The target is a lipocalin-like domain-containing protein from Vibrionaceae.

Target sequence: MKRLLLIAFSVALVACSATEETKVHPKIKVDRSLFSGTWRCATPENSEDNEISYDGKTTYANNGLLNGQALFIIEMPDGSGGFVYEVKINGTWELKHNEVHEYIDSVSVKSFNDASVPFEERFRKAIEETKVSVSTILAIDSKHLTWRSESGAVDSCIRVLE

Starting minibinder: MSSSSASDFIISFLIDLFVDALRNGGGDPDKVSSILELLLKLSSRSDRDFIVRKLEKKGKRYGLSPETLRRIIRLFRRVFRR

The predicted pose of the binder on its target:
Amino acid sequence: MKRLLLIAFSVALVACSATEETKVHPKIKVDRSLFSGTWRCATPENSEDNEISYDGKTTYANNGLLNGQALFIIEMPDGSGGFVYEVKINGTWELKHNEVHEYIDSVSVKSFNDASVPFEERFRKAIEETKVSVSTILAIDSKHLTWRSESGAVDSCIRVLE
Amino acid sequence: MSSSSASDFIISFLIDLFVDALRNGGGDPDKVSSILELLLKLSSRSDRDFIVRKLEKKGKRYGLSPETLRRIIRLFRRVFRR
């Protein structure tokens, strides 16, 4: 089963128009003060198909500095093991209308299992080589954030209250 | 770290592993197949052109032949037809 490719074609049961759509969303104006603060973004806890998961917090300080910490878990479907990395980033950010531009200054990666260790530098470089990450805010309020990355991935986040 | 960027970083990492496995004499078929399976799962949430751009860039960097790179990209485009 896992060696068969066709299973992955099924369904955007998540009810989004899963076509490769032109990005025709009404642009919202986002107040900088509404975005600043700390957001936790994580894959859903009870996802059954979860070879890939992450859980992270990022603080977008009012002075334009950002820092973030996240756990990445990537399990290989062949049962050969998985990668578990803790990532910390520091950098700067700016908000341009509804686009959050993140400029990554430093990246550190820590391996949590033996399988991760030989690939740690590659994982760090995959993040570092991005240099600038742009995410488009689709919806935001005092508690919730929904946004889209450059690859088109859409995620939902919860504000962390102090 | 931006949550929306997390999938992009994972895609970039998996493409790097995939290209490296192919360059090293075809690698372990089960590992190559596993990496492709993860990329397929992530691509249901990703712009197909984003993946193709990363494949082209990393394939050239790691010295894949133009023939091999074209066949890989053709495969991805057929599988990710959307």

All structures and outcomes here are computational predictions, and none has been confirmed by experiment.

## Trial 1: Positions 2, 4 and 34

The binder substitutions Ser2Leu, Ser4Ala and Ser34Asn are together predicted to boost binding. In the N-terminal loop, Ser2 and Ser4 both hydrogen-bond to target Ser135. With those hydroxyls gone, the binder shifts and Leu2 settles against target Gly68, Gln69, Ala70, Phe72 and Ile89, a largely nonpolar patch that plausibly suits leucine. Ala4 stays on target Trp147, and Asn34 in helix 2 keeps a hydrogen bond to target Asp78. This design becomes the baseline.

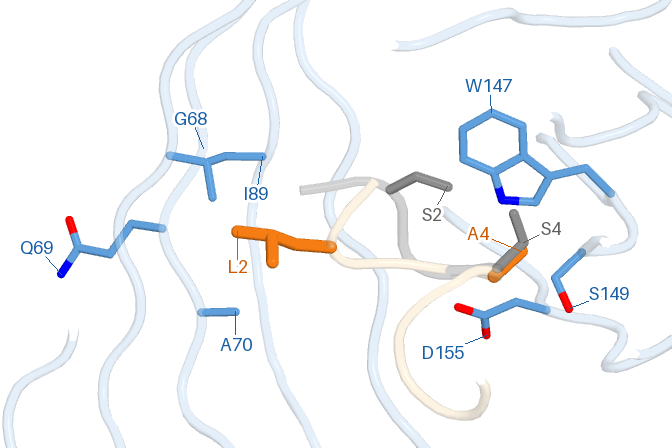
Ser2Leu and Ser4Ala, with old side chains in gray, new ones in orange, and target residues including Ala70, Ile89 and Trp147 in blue. Each close-up shows one of several predicted models, with close polar atoms joined by dashes; the text follows the consensus of the predictions, so the two can differ.

## Trial 2: Positions 5 and 61

Ser5Asn with Arg61Lys leaves predicted affinity about the same. In helix 1, Asn5 keeps serine's hydrogen bond to target Ser133 and also reaches Ser135, while Lys61 in helix 3 loses arginine's salt bridge to target Glu129. Gain and loss may cancel, and neither substitution is kept.

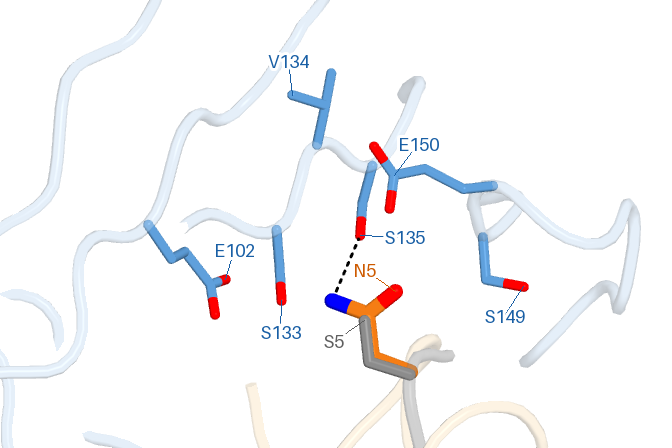
Ser5Asn beside target Ser133 and Ser135.

## Trial 3: Positions 8, 16 and 37

With Asp8Leu, Asp16Gln and Glu37Val, the modelled interaction gets weaker. On helix 1, leucine cannot reproduce the side-chain hydrogen bonds of Asp8 to target Ser149 and Ser151, and neutral Gln16 forfeits the salt bridge to target Arg122. Val37 rests on target Pro77 as glutamate does, so the lost aspartates are the likelier cause. The baseline stands.

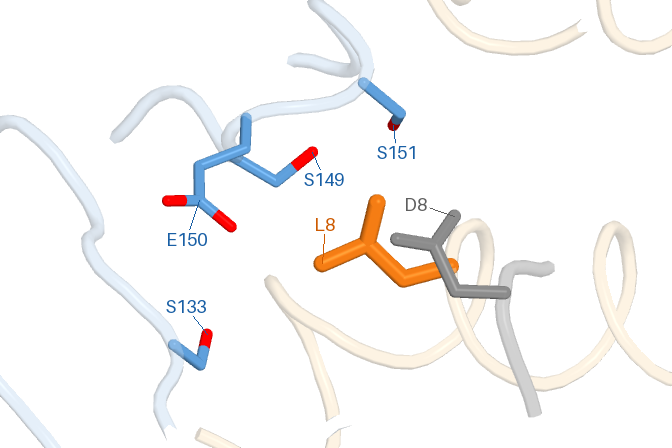
Asp8Leu near target Ser149, Glu150 and Ser151.

## Trial 4: Positions 1, 49 and 50

The combination of Met1Ser, Asp49Ser and Phe50Trp outperforms the baseline in silico. Ser1 gives up methionine's packing against target Ile89 and Ile104, but its hydroxyl bonds to target Tyr60 and Glu102. In helix 3, position 49 has no lasting target contact either way, and Trp50 lies on target Ser151 like the phenylalanine. Binder Arg45 also gains a salt bridge to target Asp155. No substitution can be credited alone, and all three carry forward.

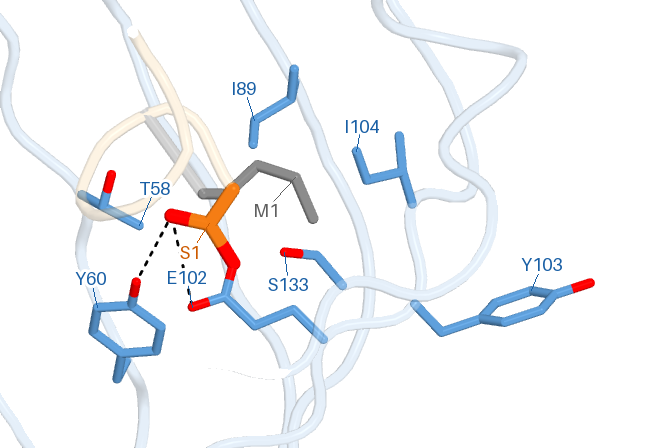
Met1Ser among target Tyr60, Ile89, Glu102 and Ile104.

## Trial 5: Positions 2, 6 and 17

Leu2Ile, Ala6Leu and Leu17Glu are predicted to diminish binding sharply. Ile2 loses target Phe72, while Leu6 puts more bulk where alanine already meets target Tyr54 and Phe72. Further along helix 1, Glu17 abandons target Phe83 and pairs with target Arg122, which loses its bridge to binder Asp16. Crowding at position 6 and a charge beside aromatic rings are both plausible costs. The baseline is unchanged.

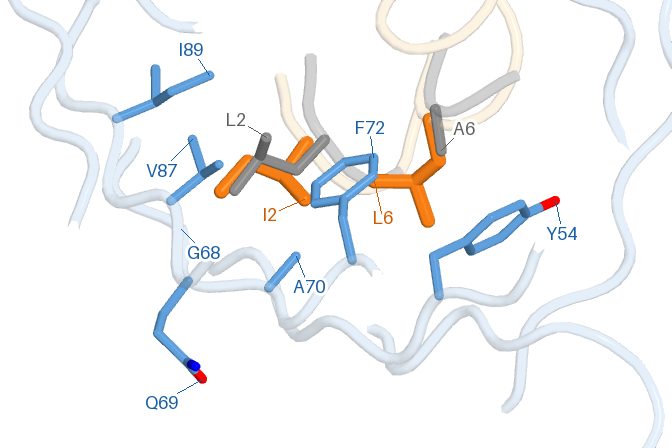
Leu2Ile and Ala6Leu with target Tyr54, Phe72, Val87 and Ile89.

## Trial 6: Positions 37 and 38

After Glu37Arg and Leu38Lys, the modelled interaction holds steady. Both sit in helix 2, where position 37 continues to touch target Pro77. Lys38 trades leucine's contact with target Ile52 for a salt bridge to target Glu51 and hydrogen bonds to the target backbone at Glu51 and Glu75. Polar contacts seem able to compensate here, but the pair is not adopted.

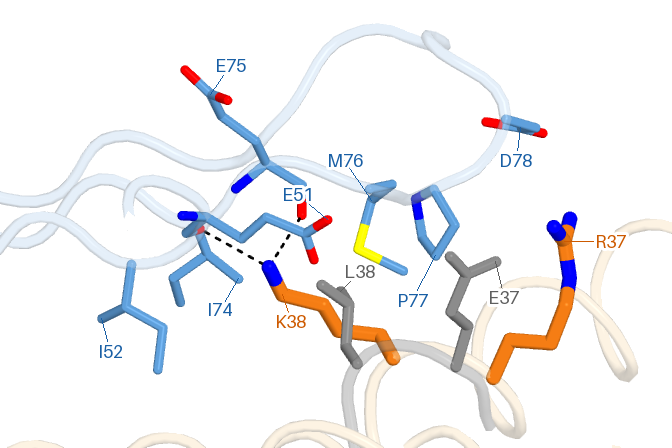
Leu38Lys and Glu37Arg near target Glu51, Glu75 and Pro77.

## Trial 7: Positions 3 and 46

A design with Ser3Phe and Ser46Gln underperforms in silico. Ser3 touches target Cys41 and hydrogen-bonds to Thr58, whereas Phe3 moves onto the patch used by binder Leu2, which loses target Gly68 and Gln69. The two hydrophobic neighbours appear to compete for one site. In the loop after helix 2, Gln46 preserves serine's hydrogen bond to target Ser151. Both substitutions are dropped.

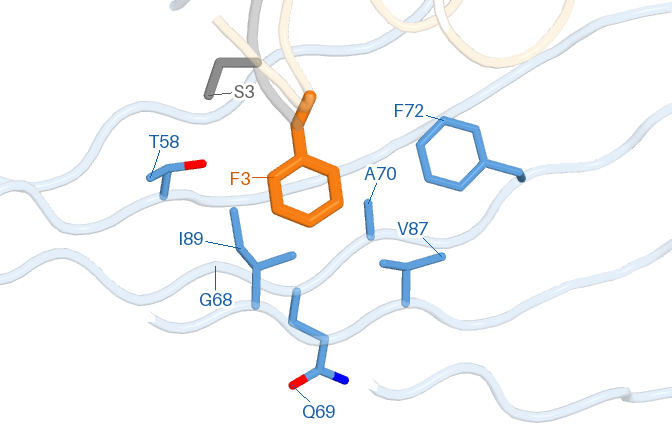
Ser3Phe with target Gly68, Gln69, Phe72 and Ile89.

## Trial 8: Positions 4, 5 and 8

With Ala4Leu, Ser5Asn and Asp8Glu, predicted affinity decreases. Local contacts offer little explanation: Leu4 adds target Ser135 and Asp155, Asn5 still bonds to target Ser133, and Glu8 still bonds to target Ser149 and Ser151. However, binder Ser1 and Ser3 lose their side-chain hydrogen bonds to target Glu102 and Thr58, so the larger residues may displace the N-terminal loop. The baseline remains.

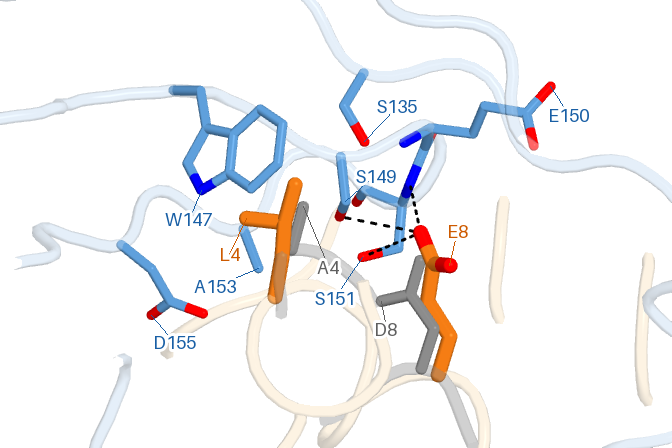
Asp8Glu and Ala4Leu beside target Trp147, Ser149, Ser151 and Asp155.

## Trial 9: Positions 2, 17 and 46

Leu2Met, Leu17Arg and Ser46Gln make the modelled interaction weaker. Met2 covers most of leucine's patch but misses target Gln69, and Gln46 again holds target Ser151. Arg17 loses target Phe83 and brings a positive charge close to target Arg122. Either charge at position 17 has now accompanied a decline, suggesting that this site prefers a nonpolar residue. Nothing carries forward.

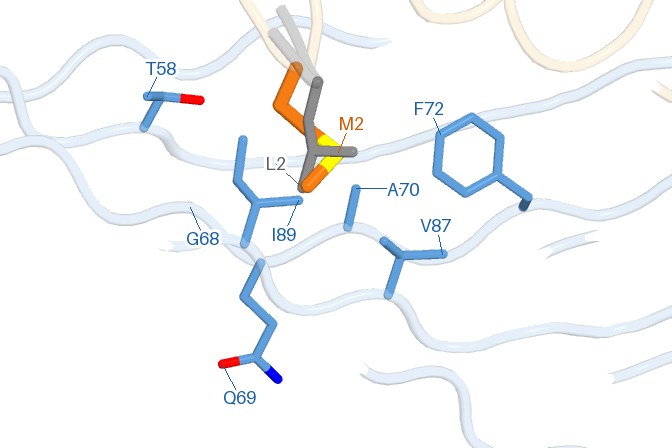
Leu2Met among target Gln69, Ala70, Phe72 and Val87.

## Trial 10: Positions 38 and 42

Pairing Leu38Phe with Leu42Glu greatly decreases predicted affinity. Phe38 leaves target Glu51 and reaches Ile74 and Met76. Glu42, also in helix 2, stays against target Ile52, where a carboxylate probably sheds water without finding a compensating partner. Binder Ser1 and Ser3 lose hydrogen bonds as well, so the cost may extend beyond this helix. The baseline is retained.

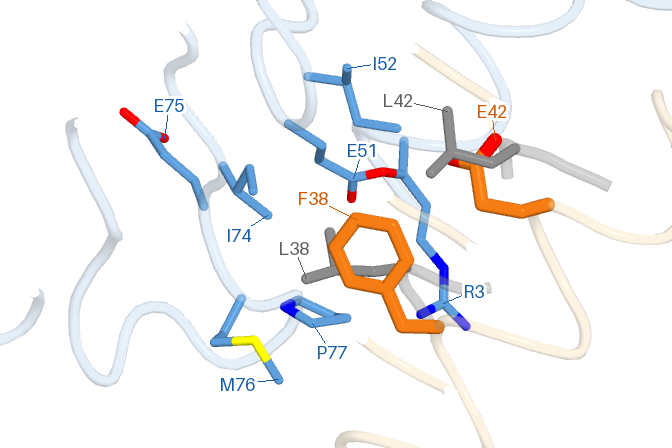
Leu38Phe and Leu42Glu near target Ile52, Ile74, Met76 and Pro77.

## Trial 11: Positions 4, 38 and 58

The variant carrying Ala4Val, Leu38Ile and Lys58Arg underperforms by a wide margin in silico. Val4 spreads from target Trp147 onto Arg148, Ser149 and Asp155, Ile38 loses target Glu51 and Ile52, and Arg58 maintains the salt bridge to target Glu129. The binder repositions, and its Ser1 hydroxyl lets go of target Tyr60 and Glu102. Valine and isoleucine branch close to the backbone and may fit these sites poorly. All three are discarded.

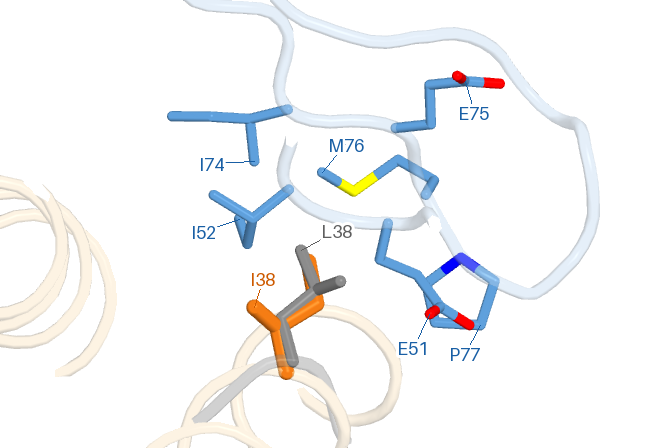
Leu38Ile with target Glu51, Ile52, Met76 and Pro77.

## Trial 12: Positions 1 and 7

With Ser1Leu and Ser7Lys, predicted affinity increases. Leu1 hydrogen-bonds through its backbone to target Tyr60 and Glu102 while recovering the packing on Ile89 and Ile104 seen with methionine. In helix 1, Ser7 hardly reaches the target, but the longer Lys7 forms a salt bridge with target Asp49 and lies against Ile52 and Ala153. Either gain could contribute, and both substitutions enter the baseline.

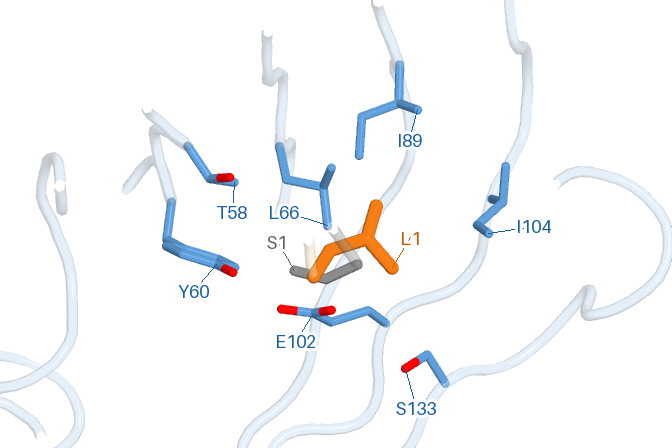
Ser1Leu among target Tyr60, Ile89, Glu102 and Ile104.

## Trial 13: Positions 42 and 61

Under Leu42His and Arg61Lys, the modelled interaction gets much weaker. His42 touches target Asp49 and Ile52 just as leucine does, and Lys61 this time keeps the bridge to target Glu129. Nearby, binder Lys7 loses target Ile52 and binder Lys41 loses its hydrogen bond to target Asn50. Since Arg61Lys is part of the neutral trial 2, suspicion falls on the polar ring at position 42. The baseline stays.

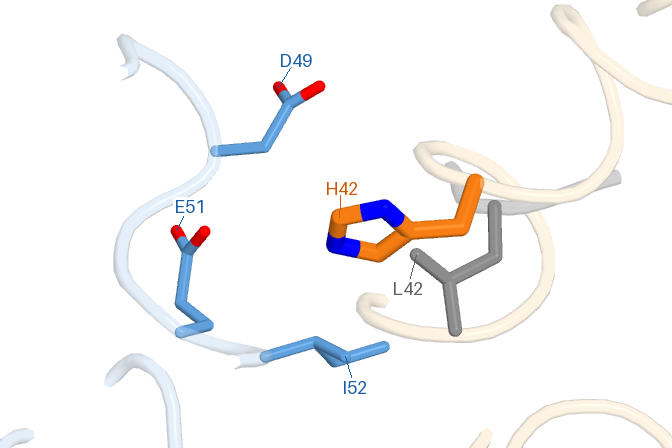
Leu42His beside target Asp49, Glu51 and Ile52.

## Trial 14: Positions 6 and 16

Ala6Val and Asp16Trp bring a large drop in predicted affinity. Val6 meets the same target rings as alanine, Tyr54 and Phe72, with more bulk to accommodate. Trp16 lies against target Phe119 and Arg122 but cannot form the salt bridge. Binder Leu1 also loses its bond to target Tyr60, and Ala4 leaves target Trp147. Crowding and the missing charge could each matter, and neither substitution is kept.

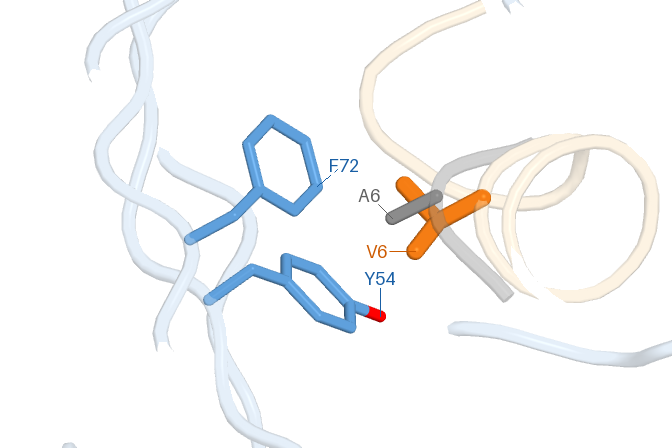
Ala6Val against target Tyr54 and Phe72.

## Trial 15: Positions 20 and 46

Asp20Gly together with Ser46Gln is predicted to boost binding. Gly20 removes a helix 1 salt bridge to target Arg122, but that arginine gains hydrogen bonds with binder Tyr62 and the backbone of binder Asp16. Ser46 only grazes target Ser151 in this baseline, whereas Gln46 bonds to both its side chain and its backbone. Ser46Gln also appears in the weaker designs of trials 7 and 9, so any benefit may depend on context. Both substitutions are adopted.

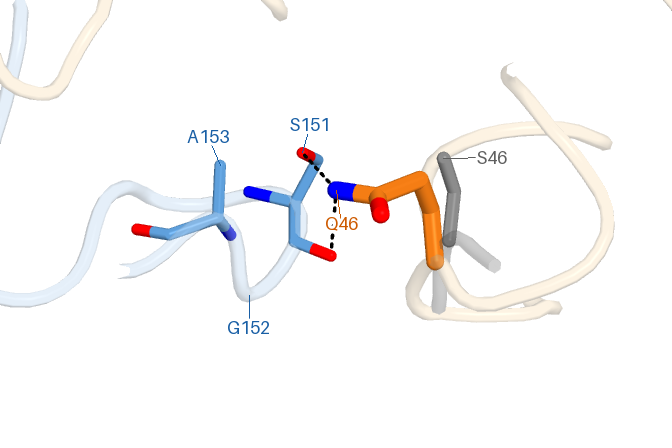
Ser46Gln near target Ser151, Gly152 and Ala153.

## Trial 16: Positions 12 and 47

A design with Ser12Ile and Asp47Lys roughly ties the baseline in silico. Ile12 in helix 1 makes firmer contact with target Ala126, to no evident net benefit. Loop position 47 hydrogen-bonds to target Ser151 backbone to backbone, which may explain why reversing its charge is tolerated. The baseline is unchanged.

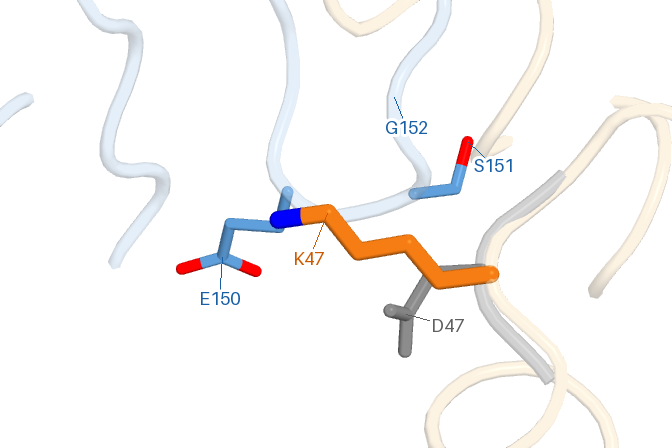
Asp47Lys beside target Glu150, Ser151 and Gly152.

## The final design

The best design comes from trial 15 and far outperforms the start in silico. Its net substitutions are Met1Leu, Ser2Leu, Ser4Ala, Ser7Lys, Asp20Gly, Ser34Asn, Ser46Gln, Asp49Ser and Phe50Trp.

Final sequence: LLSASAKDFIISFLIDLFVGALRNGGGDPDKVSNILELLLKLSSRQDRSWIVRKLEKKGKRYGLSPETLRRIIRLFRRVFRR

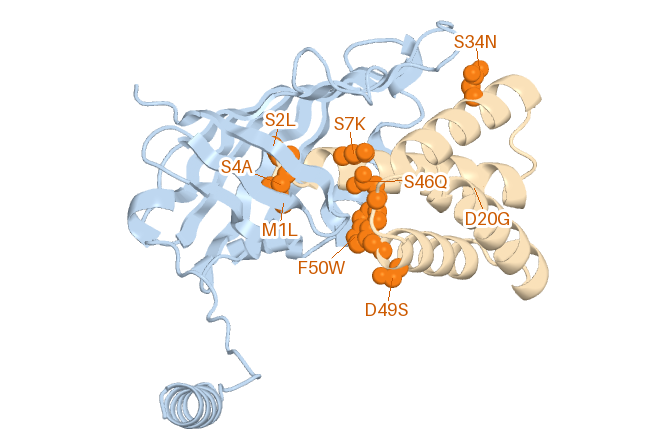
The final complex, with the target in pale blue, the binder in pale orange and side chains that differ from the start as orange spheres.

Because substitutions always come in groups, preferences at single positions are inferences. The predictions favor leucines at binder positions 1 and 2, covering the target's nonpolar surface around Phe72, Ile89 and Ile104, with small residues at 3, 4 and 6. They also favor Leu17 against target Phe83 and Phe119, and Leu42 against target Ile52. Binder Phe9, Ile10 and Phe13 complete this hydrophobic face, although no trial varies them.

Around that face, the favored binder pairs Lys7 with target Asp49, Asp16 with target Arg122, and Lys58 and Arg61 with target Glu129, while its Asp8 and Gln46 hydrogen-bond to target Ser151. The predictions argue against extra bulk at binder positions 3, 4 and 6, a charge at 17, a polar residue at 42, and removing the carboxylates at 8 and 16.